Interviewer: The binder covers a surface of helices, strands and a loop on a bacterial HTH hxlR-type domain-containing protein.

The target sequence is: MIRSVLERIGDKWSVVVVCQLGESTYRFNELRRLTSPITQRMLSVTLRGLERDGLVSRTVHPTVPPQVDYALTERGRSLLGVVRDLAGWADAHAQEIGESRTEYDGREE

The starting minibinder, 85 residues long, is: SKKRKKLFKIYNKIKKYMPKEYAKELKNLIIKYFEAGGDEEAKNEIANFIMDFMEAMYGKGDDGLDEEDVDKVIDYLDEMEKVMQ

Here is the predicted structure of the unmutated complex.
């Protein structure tokens, strides 16, 4: 169970979608444009997985035309916090990691 | 006319997945798309309607859409968007 939950952080499209929903509530097509070049199929699969995990909710307005809004749940916003912290770590260490890579690669002439 | 024929051919396939009321509104949005000269806003209204309908009806029991239905609706929307580009 823990490993399948951690795999969510490793899923590119799940992380991208969670980050975008941190900015606002969006309808499907709005989210697709913001996450380009994701396909409609991949976005649909991603959103259903996030909903299944309780990270994203949808609000259905059953009018004609219908309106469906996607938003982060409280759990989803907690995950976004973890993702942002990880990104902060990467940003803080990016230069030093780059220097380490250069030094390592320089030994292979 | 060629683009119009293609879009309404796809419409005739996708309307089978929705109640008459929703199918009529989708038809009106397609007509609006042509009246607006194919602008991006009208195109987005079609896509939003189809995806919002699909997401509203997925898993809604006997009257809803199952996973196979969702796959076909997405396929038809992809076809529509290729025609509208």
């Amino acid at each position: 169970m823990i490993r399948s939950v951690l795999e969510r952080i490793g899923d590119k499209w799940s992380v991208v979608v969670v980050c975008q929903l941190g900015e606002s509530t969006y309808r499907f097509n709005e989210l697709r444009r913001l996450t380009s070049p994701i396909t409609q199929r991949m976005l649909s699969v991603t959103l259903r997985g996030l909903e299944r995990d309780g990270l994203v909710s949808r609000t259905v307005h059953p009018t004609v035309p219908p309106q469906v809004d996607y938003a982060l749940t409280e759990r989803g916003r907690s995950l976004l916090g973890v993702v942002r912290d990880l990104a902060g770590w990467a940003d803080a260490h990016a230069q030093e990691i780059g220097e380490s890579r250069t030094e390592y690669d320089g030994r292979e002439e | 006319s060629k683009k119009r024929k293609k879009l309404f051919k796809i419409y005739n396939k996708i309307k089978k997945y929705m109640p008459k009321e929703y199918a009529k509104e989708l038809k009106n949005l397609i007509i609006k798309y042509f009246e607006a000269g194919g602008d991006e806003e009208a195109k987005n209204e079609i896509a939003n309607f189809i995806m919002d309908f699909m997401e509203a009806m997925y898993g809604k029991g006997d009257d809803g859409l199952d996973e196979e239905d969702v796959d076909k609706v997405i396929d038809y929307l992809d076809e529509m968007e290729k025609v509208m580009q």

What is the evidence on their interaction?

Designer: Every structure and outcome here is a computational prediction, not a measurement. Each round compares a binder mutation with the parent sequence, the best design so far.

Interviewer: Binder Asp52, in helix 3, forms a salt bridge with target Arg27. What does Asp52Trp do?

Designer: Predicted affinity decreases, and the complex cannot be modelled reliably. A bulky ring probably substitutes poorly for a small, charged group.

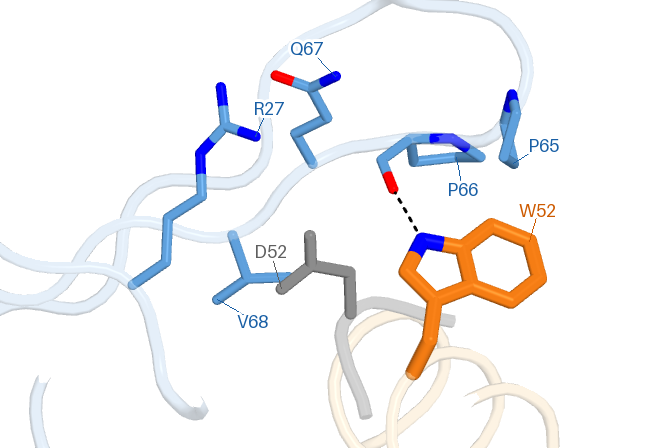
Asp52Trp near target Arg27 and Pro66, with the old side chain gray, the new one orange and target residues blue. These views use one predicted model apiece and draw its polar contacts as dashes; the text goes by what most predictions agree on, which may be fewer bonds.

Interviewer: In helix 2, Glu25 rests against target Val64. How does Glu25Tyr fare?

Designer: Predicted affinity increases greatly, making this the parent sequence. Tyrosine covers target Val64 and Pro65, and binder Tyr22 gains a hydrogen bond to the target's Thr63 backbone. An aromatic ring likely suits this nonpolar loop better than a carboxylate.

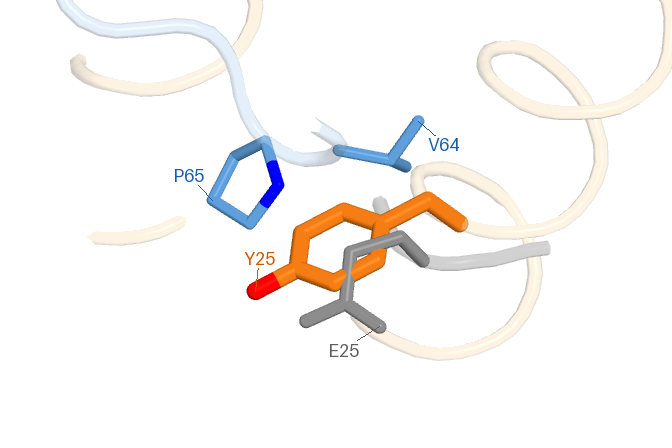
Glu25Tyr beside target Val64 and Pro65.

Interviewer: And Leu77Gly, in helix 4, where leucine grazes target Gln40?

Designer: It is computed to be unfavorable. Glycine makes no lasting target contact, and its flexibility may weaken the helix.

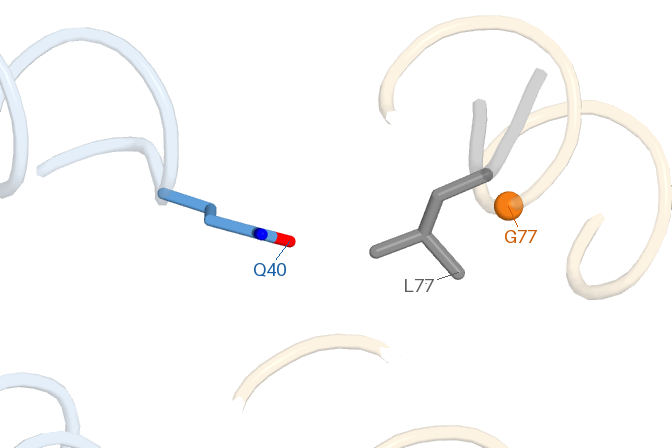
Leu77Gly beside target Gln40.

Interviewer: Ile74, in the same helix, lies against target Arg41. What about Ile74Glu?

Designer: Predicted affinity decreases. Glutamate hardly reaches Arg41, and the losses elsewhere include binder Asp75's salt bridge to that arginine. Isoleucine may hold the arginine in position.

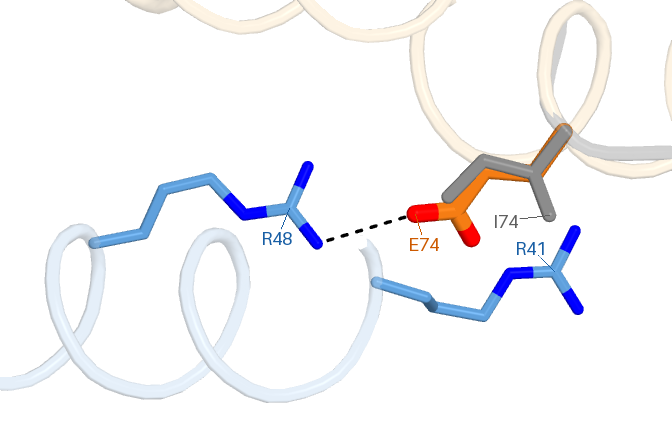
Ile74Glu near target Arg41 and Arg48, with the old binder overlaid on the new pose.

Interviewer: Met51, in helix 3, contacts target Phe28 and Gln40. What follows from Met51Asp?

Designer: A large decrease in predicted affinity. Aspartate still meets Phe28 and pairs with target Arg32, but binder Asp75 loses its bridge to target Arg41. Placing a charge against the aromatic ring probably costs more than the new pairing returns.

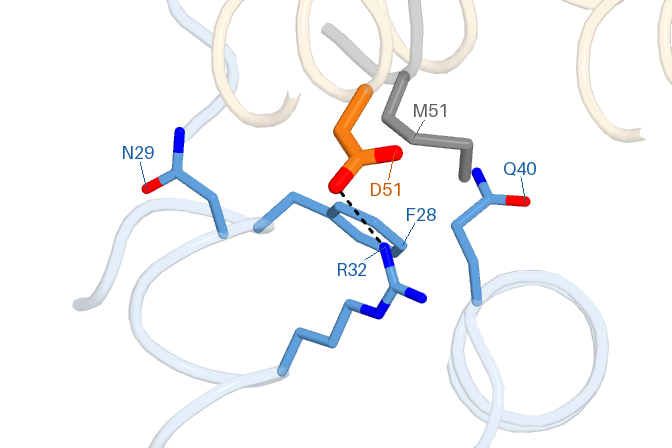
Met51Asp among target Phe28, Arg32 and Gln40.

Interviewer: Glu55, also in helix 3, touches target Phe28 and Val68, hydrogen-bonds to Ser44 and Tyr70, and has a backbone hydrogen bond with Arg58. What does Glu55Tyr do?

Designer: It is computed to be unfavorable. The ring keeps all those partners but loses the hydrogen bond to target Tyr70. That loss may matter, as may disturbed contacts at binder Met51 and Asp52.

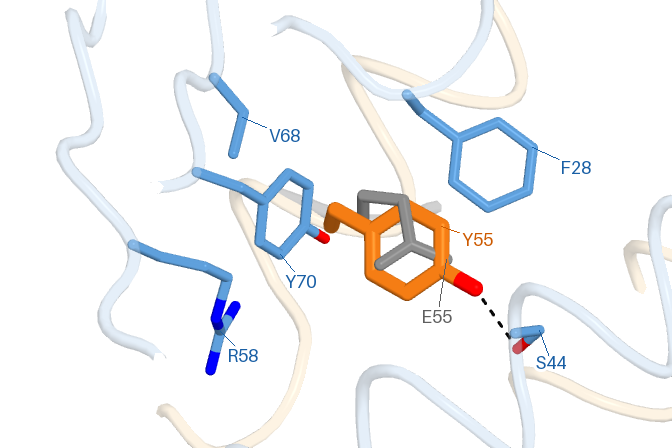
Glu55Tyr among target Phe28, Ser44 and Tyr70.

Interviewer: Tyr22, in helix 2, bonds to the target's Thr63 backbone and leans on Val64 and Pro66. How about Tyr22Gln?

Designer: Predicted affinity decreases. Glutamine preserves the hydrogen bond and the Val64 contact but misses Pro66, suggesting that the ring's breadth matters.

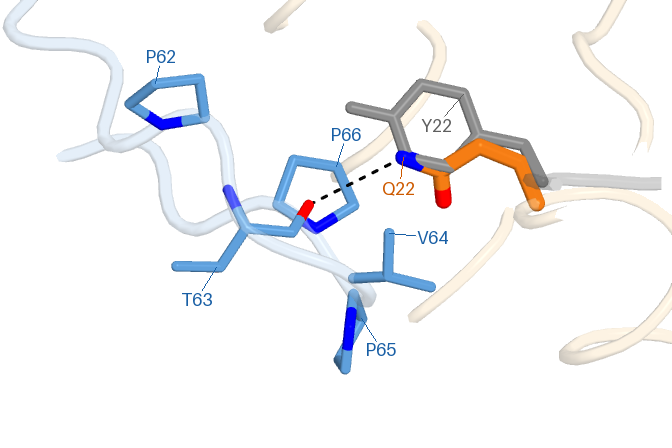
Tyr22Gln beside target Thr63, Val64 and Pro66.

Interviewer: In the current parent sequence, Asp52 pairs with target Arg27 and hydrogen-bonds to Asn29. What does Asp52Trp do here?

Designer: It is computed to be strongly unfavorable, and no dependable binding arrangement emerges. Tryptophan presumably cannot reproduce those polar contacts.

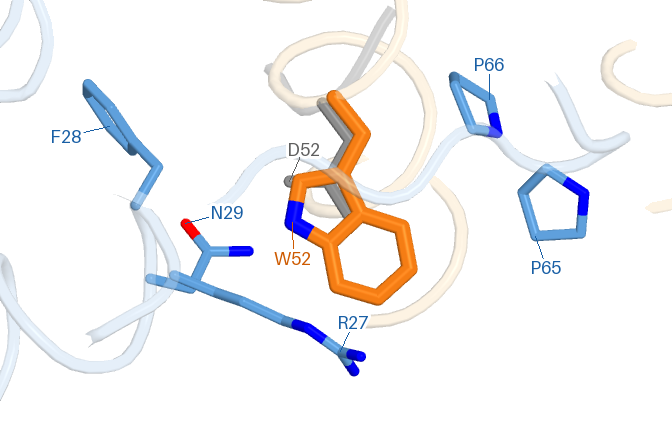
Asp52Trp near target Arg27, Asn29 and Pro66.

Interviewer: Asn48, in helix 3, touches and hydrogen-bonds to target Asn29. And Asn48Asp?

Designer: Predicted affinity is essentially unchanged, so the parent sequence stays. Aspartate remains against Asn29, with a backbone hydrogen bond, and adds a salt bridge to target Arg33. The cost of shedding water may cancel that gain.

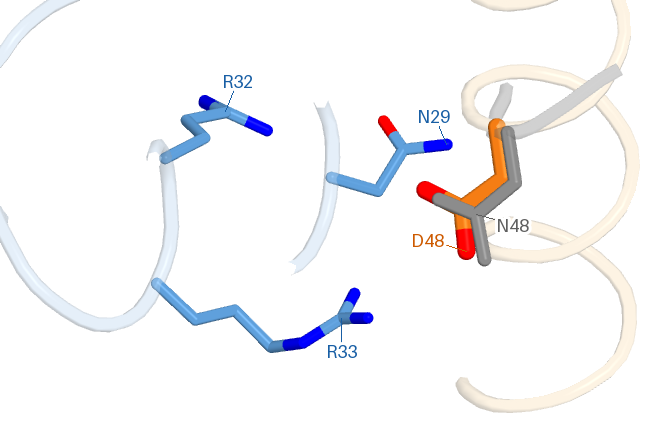
Asn48Asp beside target Asn29 and Arg33.

Interviewer: Back to binder Glu55, with its hydrogen bonds to target Ser44 and Tyr70. What about Glu55Ile?

Designer: Predicted affinity decreases sharply. Isoleucine sits against target Phe28, Val68 and Tyr70 and keeps the backbone bond with Arg58, but its side chain cannot hydrogen-bond. Nonpolar contact alone seems insufficient here.

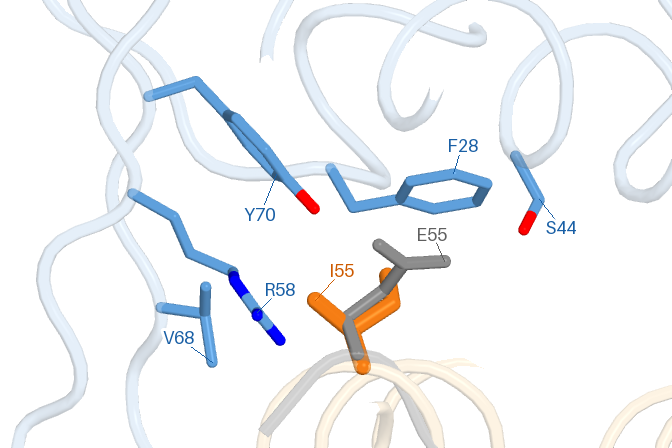
Glu55Ile among target Phe28, Val68 and Tyr70.

Interviewer: And Glu55Ser, replacing the same glutamate?

Designer: Predicted affinity increases, and serine joins Tyr25 in the parent sequence. It gives up target Phe28 and Ser44 but retains Val68, the Arg58 backbone bond and the hydrogen bond to Tyr70. Tyrosine and isoleucine both lack that last bond, so making it with a small, neutral side chain may be the advantage.

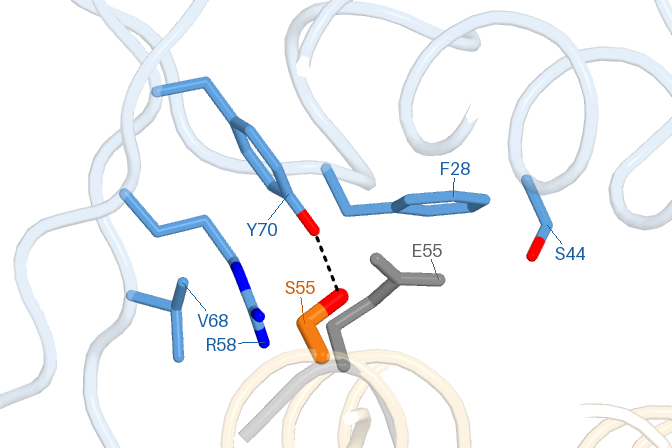
Glu55Ser near target Arg58, Val68 and Tyr70.

Interviewer: Phe49, in helix 3, lies against target Pro65 and Pro66. How does Phe49Gly fare?

Designer: It is computed to be highly unfavorable. Glycine has no stable target contact, and binder Tyr22 loses its bond to target Thr63. The phenyl ring probably seats the loop against the binder.

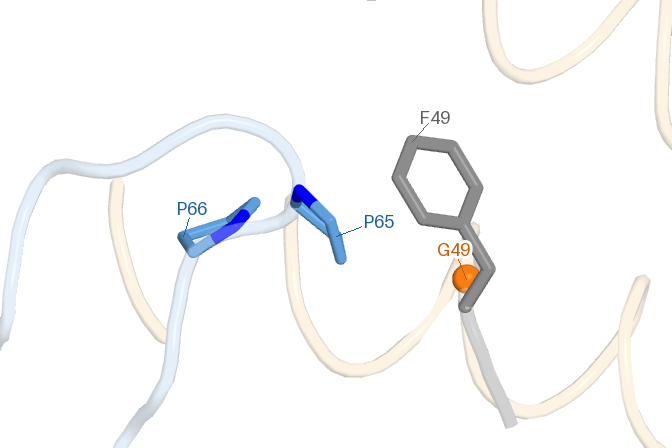
Phe49Gly beside target Pro65 and Pro66.

Interviewer: Met54, along that helix, only brushes target Ser44. What does Met54Arg do?

Designer: Predicted affinity decreases steeply, and the binder's placement becomes uncertain. A long, charged side chain may be hard to accommodate here, though there are no reliable contacts to confirm that.

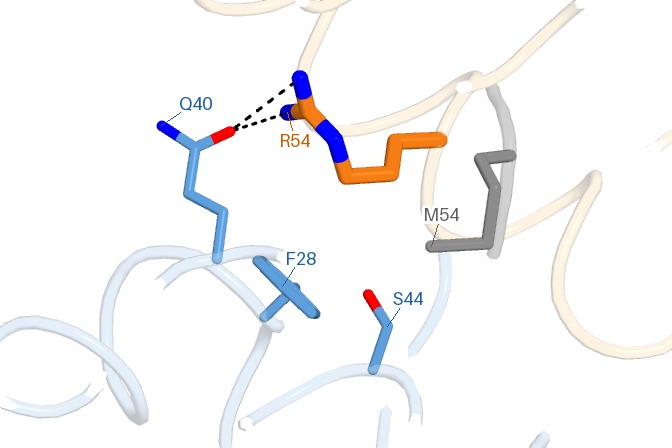
Met54Arg near target Phe28, Gln40 and Ser44.

Interviewer: Binder Val70, in helix 4, lightly touches target Ser44 and Arg48. What about Val70Glu?

Designer: The mutation is computed to be very unfavorable. Glutamate forms a salt bridge with Arg48, but binder Ser55 loses its packing against target Tyr70, and binder Asp78 its bridge to target Arg41. The new pairing may pull the interface out of alignment.

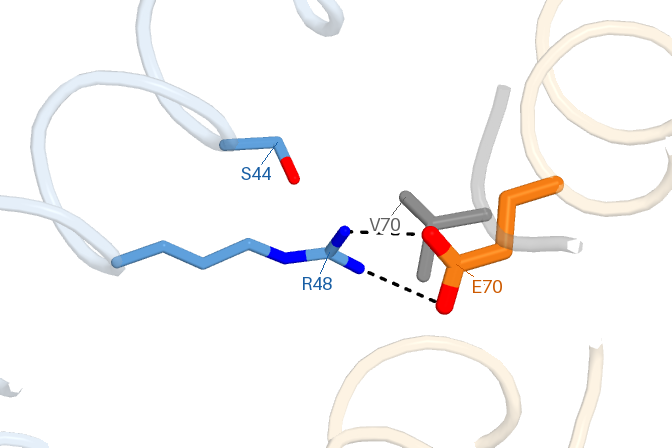
Val70Glu beside target Ser44 and Arg48.

Interviewer: What happens with Ile74Lys, at the isoleucine resting on target Arg41?

Designer: Predicted affinity decreases greatly, with no trustworthy model of the complex. Lysine may repel the arginine, and since glutamate also does poorly, the position appears to prefer a nonpolar residue.

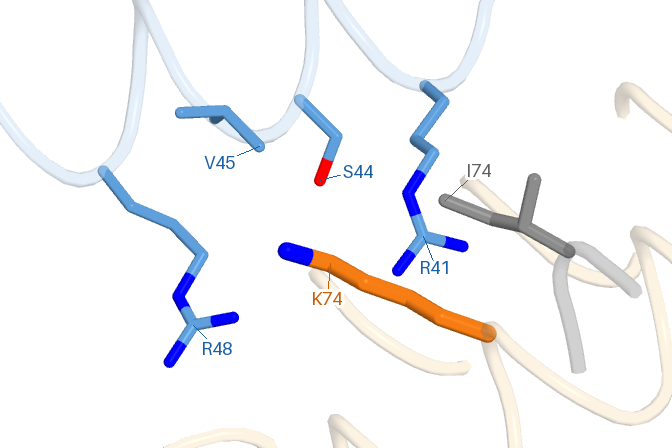
Ile74Lys near target Arg41, Val45 and Arg48.

Interviewer: And Met51Asn, where methionine meets target Phe28 and Gln40?

Designer: Predicted affinity holds about level, and methionine stays. Asparagine keeps the Phe28 contact and hydrogen-bonds to target Asn29. It is close to aspartate in size, which points to charge as the trouble with Met51Asp.

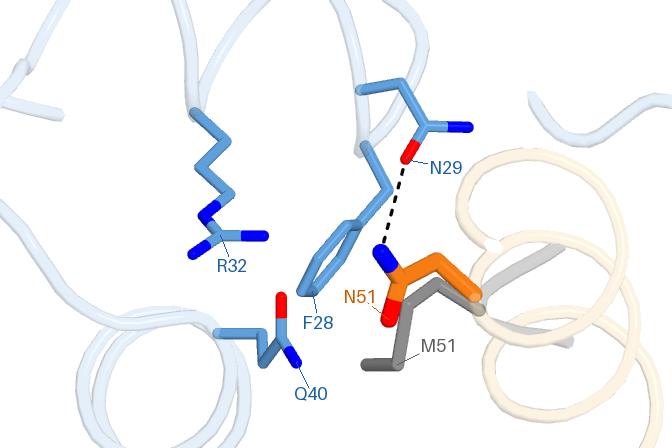
Met51Asn among target Phe28, Asn29 and Gln40.

Interviewer: Binder Asp52 now has just its hydrogen bond to target Asn29. What comes of Asp52Ile?

Designer: A large decrease in predicted affinity. Isoleucine touches target Pro66 instead, while binder Phe49 loses that proline and other contacts lapse. As with tryptophan, a hydrophobic group seems unable to replace the polar link.

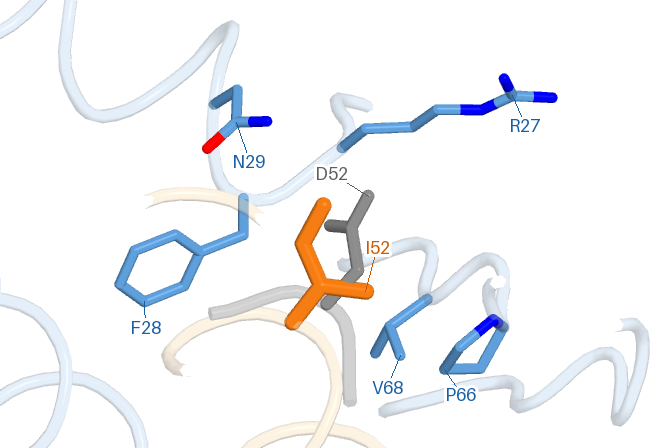
Asp52Ile near target Asn29 and Pro66.

Interviewer: How about Met54Val, at the methionine skimming target Ser44?

Designer: It is computed to be favorable and enters the parent sequence. Valine also only skims Ser44, and binder Glu81 loses a hydrogen bond to target Gln40, so the contacts do not explain the gain. A compact nonpolar residue may simply fit better.

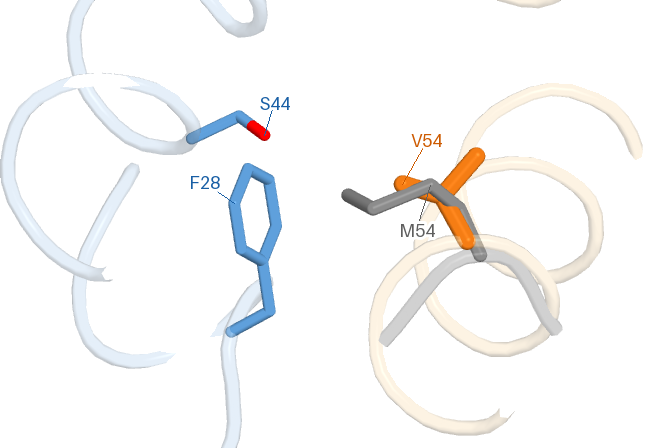
Met54Val near target Phe28 and Ser44.

Interviewer: And Val70Tyr, where the binder's valine grazes target Ser44 and Arg48?

Designer: Predicted affinity decreases sharply. Tyrosine presses against both and hydrogen-bonds to Ser44, but binder Ser55 again loses its packing against the target's Tyr70. As with glutamate, a larger side chain may disturb the neighboring fit.

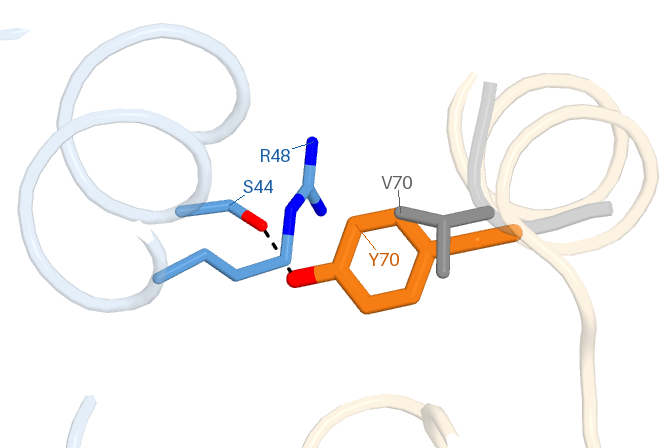
Val70Tyr beside target Ser44 and Arg48.

Interviewer: Which design ranks highest overall?

Designer: Glu25Tyr+Met54Val+Glu55Ser, with a confidently modelled interface and predicted affinity far above that of the start.

Its sequence is: SKKRKKLFKIYNKIKKYMPKEYAKYLKNLIIKYFEAGGDEEAKNEIANFIMDFVSAMYGKGDDGLDEEDVDKVIDYLDEMEKVMQ

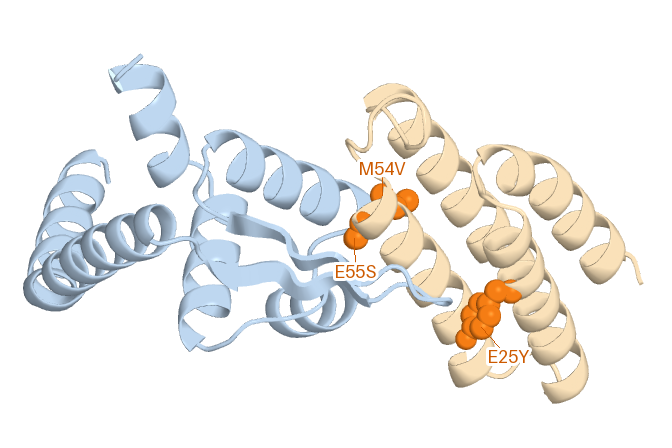
The final complex, with the target pale blue, the binder pale orange and side chains that differ from the start as orange spheres.

Interviewer: What does this target want from a binder?

Designer: The predictions favor aromatic rings at binder positions 22, 25 and 49, covering the target's loop from Thr63 to Pro66. In helix 3, they favor an uncharged residue at 51 against target Phe28, aspartate at 52 bonding to target Asn29, compact valine at 54, and a small hydrogen-bonding residue at 55 facing target Tyr70. In helix 4, they favor keeping Val70 and Leu77, with nonpolar Ile74 against target Arg41 while binder Asp71, Asp75 and Asp78 form salt bridges to that arginine.

They argue against glycine at 49 or 77, negative charge at 51, large hydrophobic groups at 52 or 55, arginine at 54, extra bulk at 70 and either charge at 74. An added salt bridge does not by itself increase predicted affinity, particularly when existing contacts are lost along the way.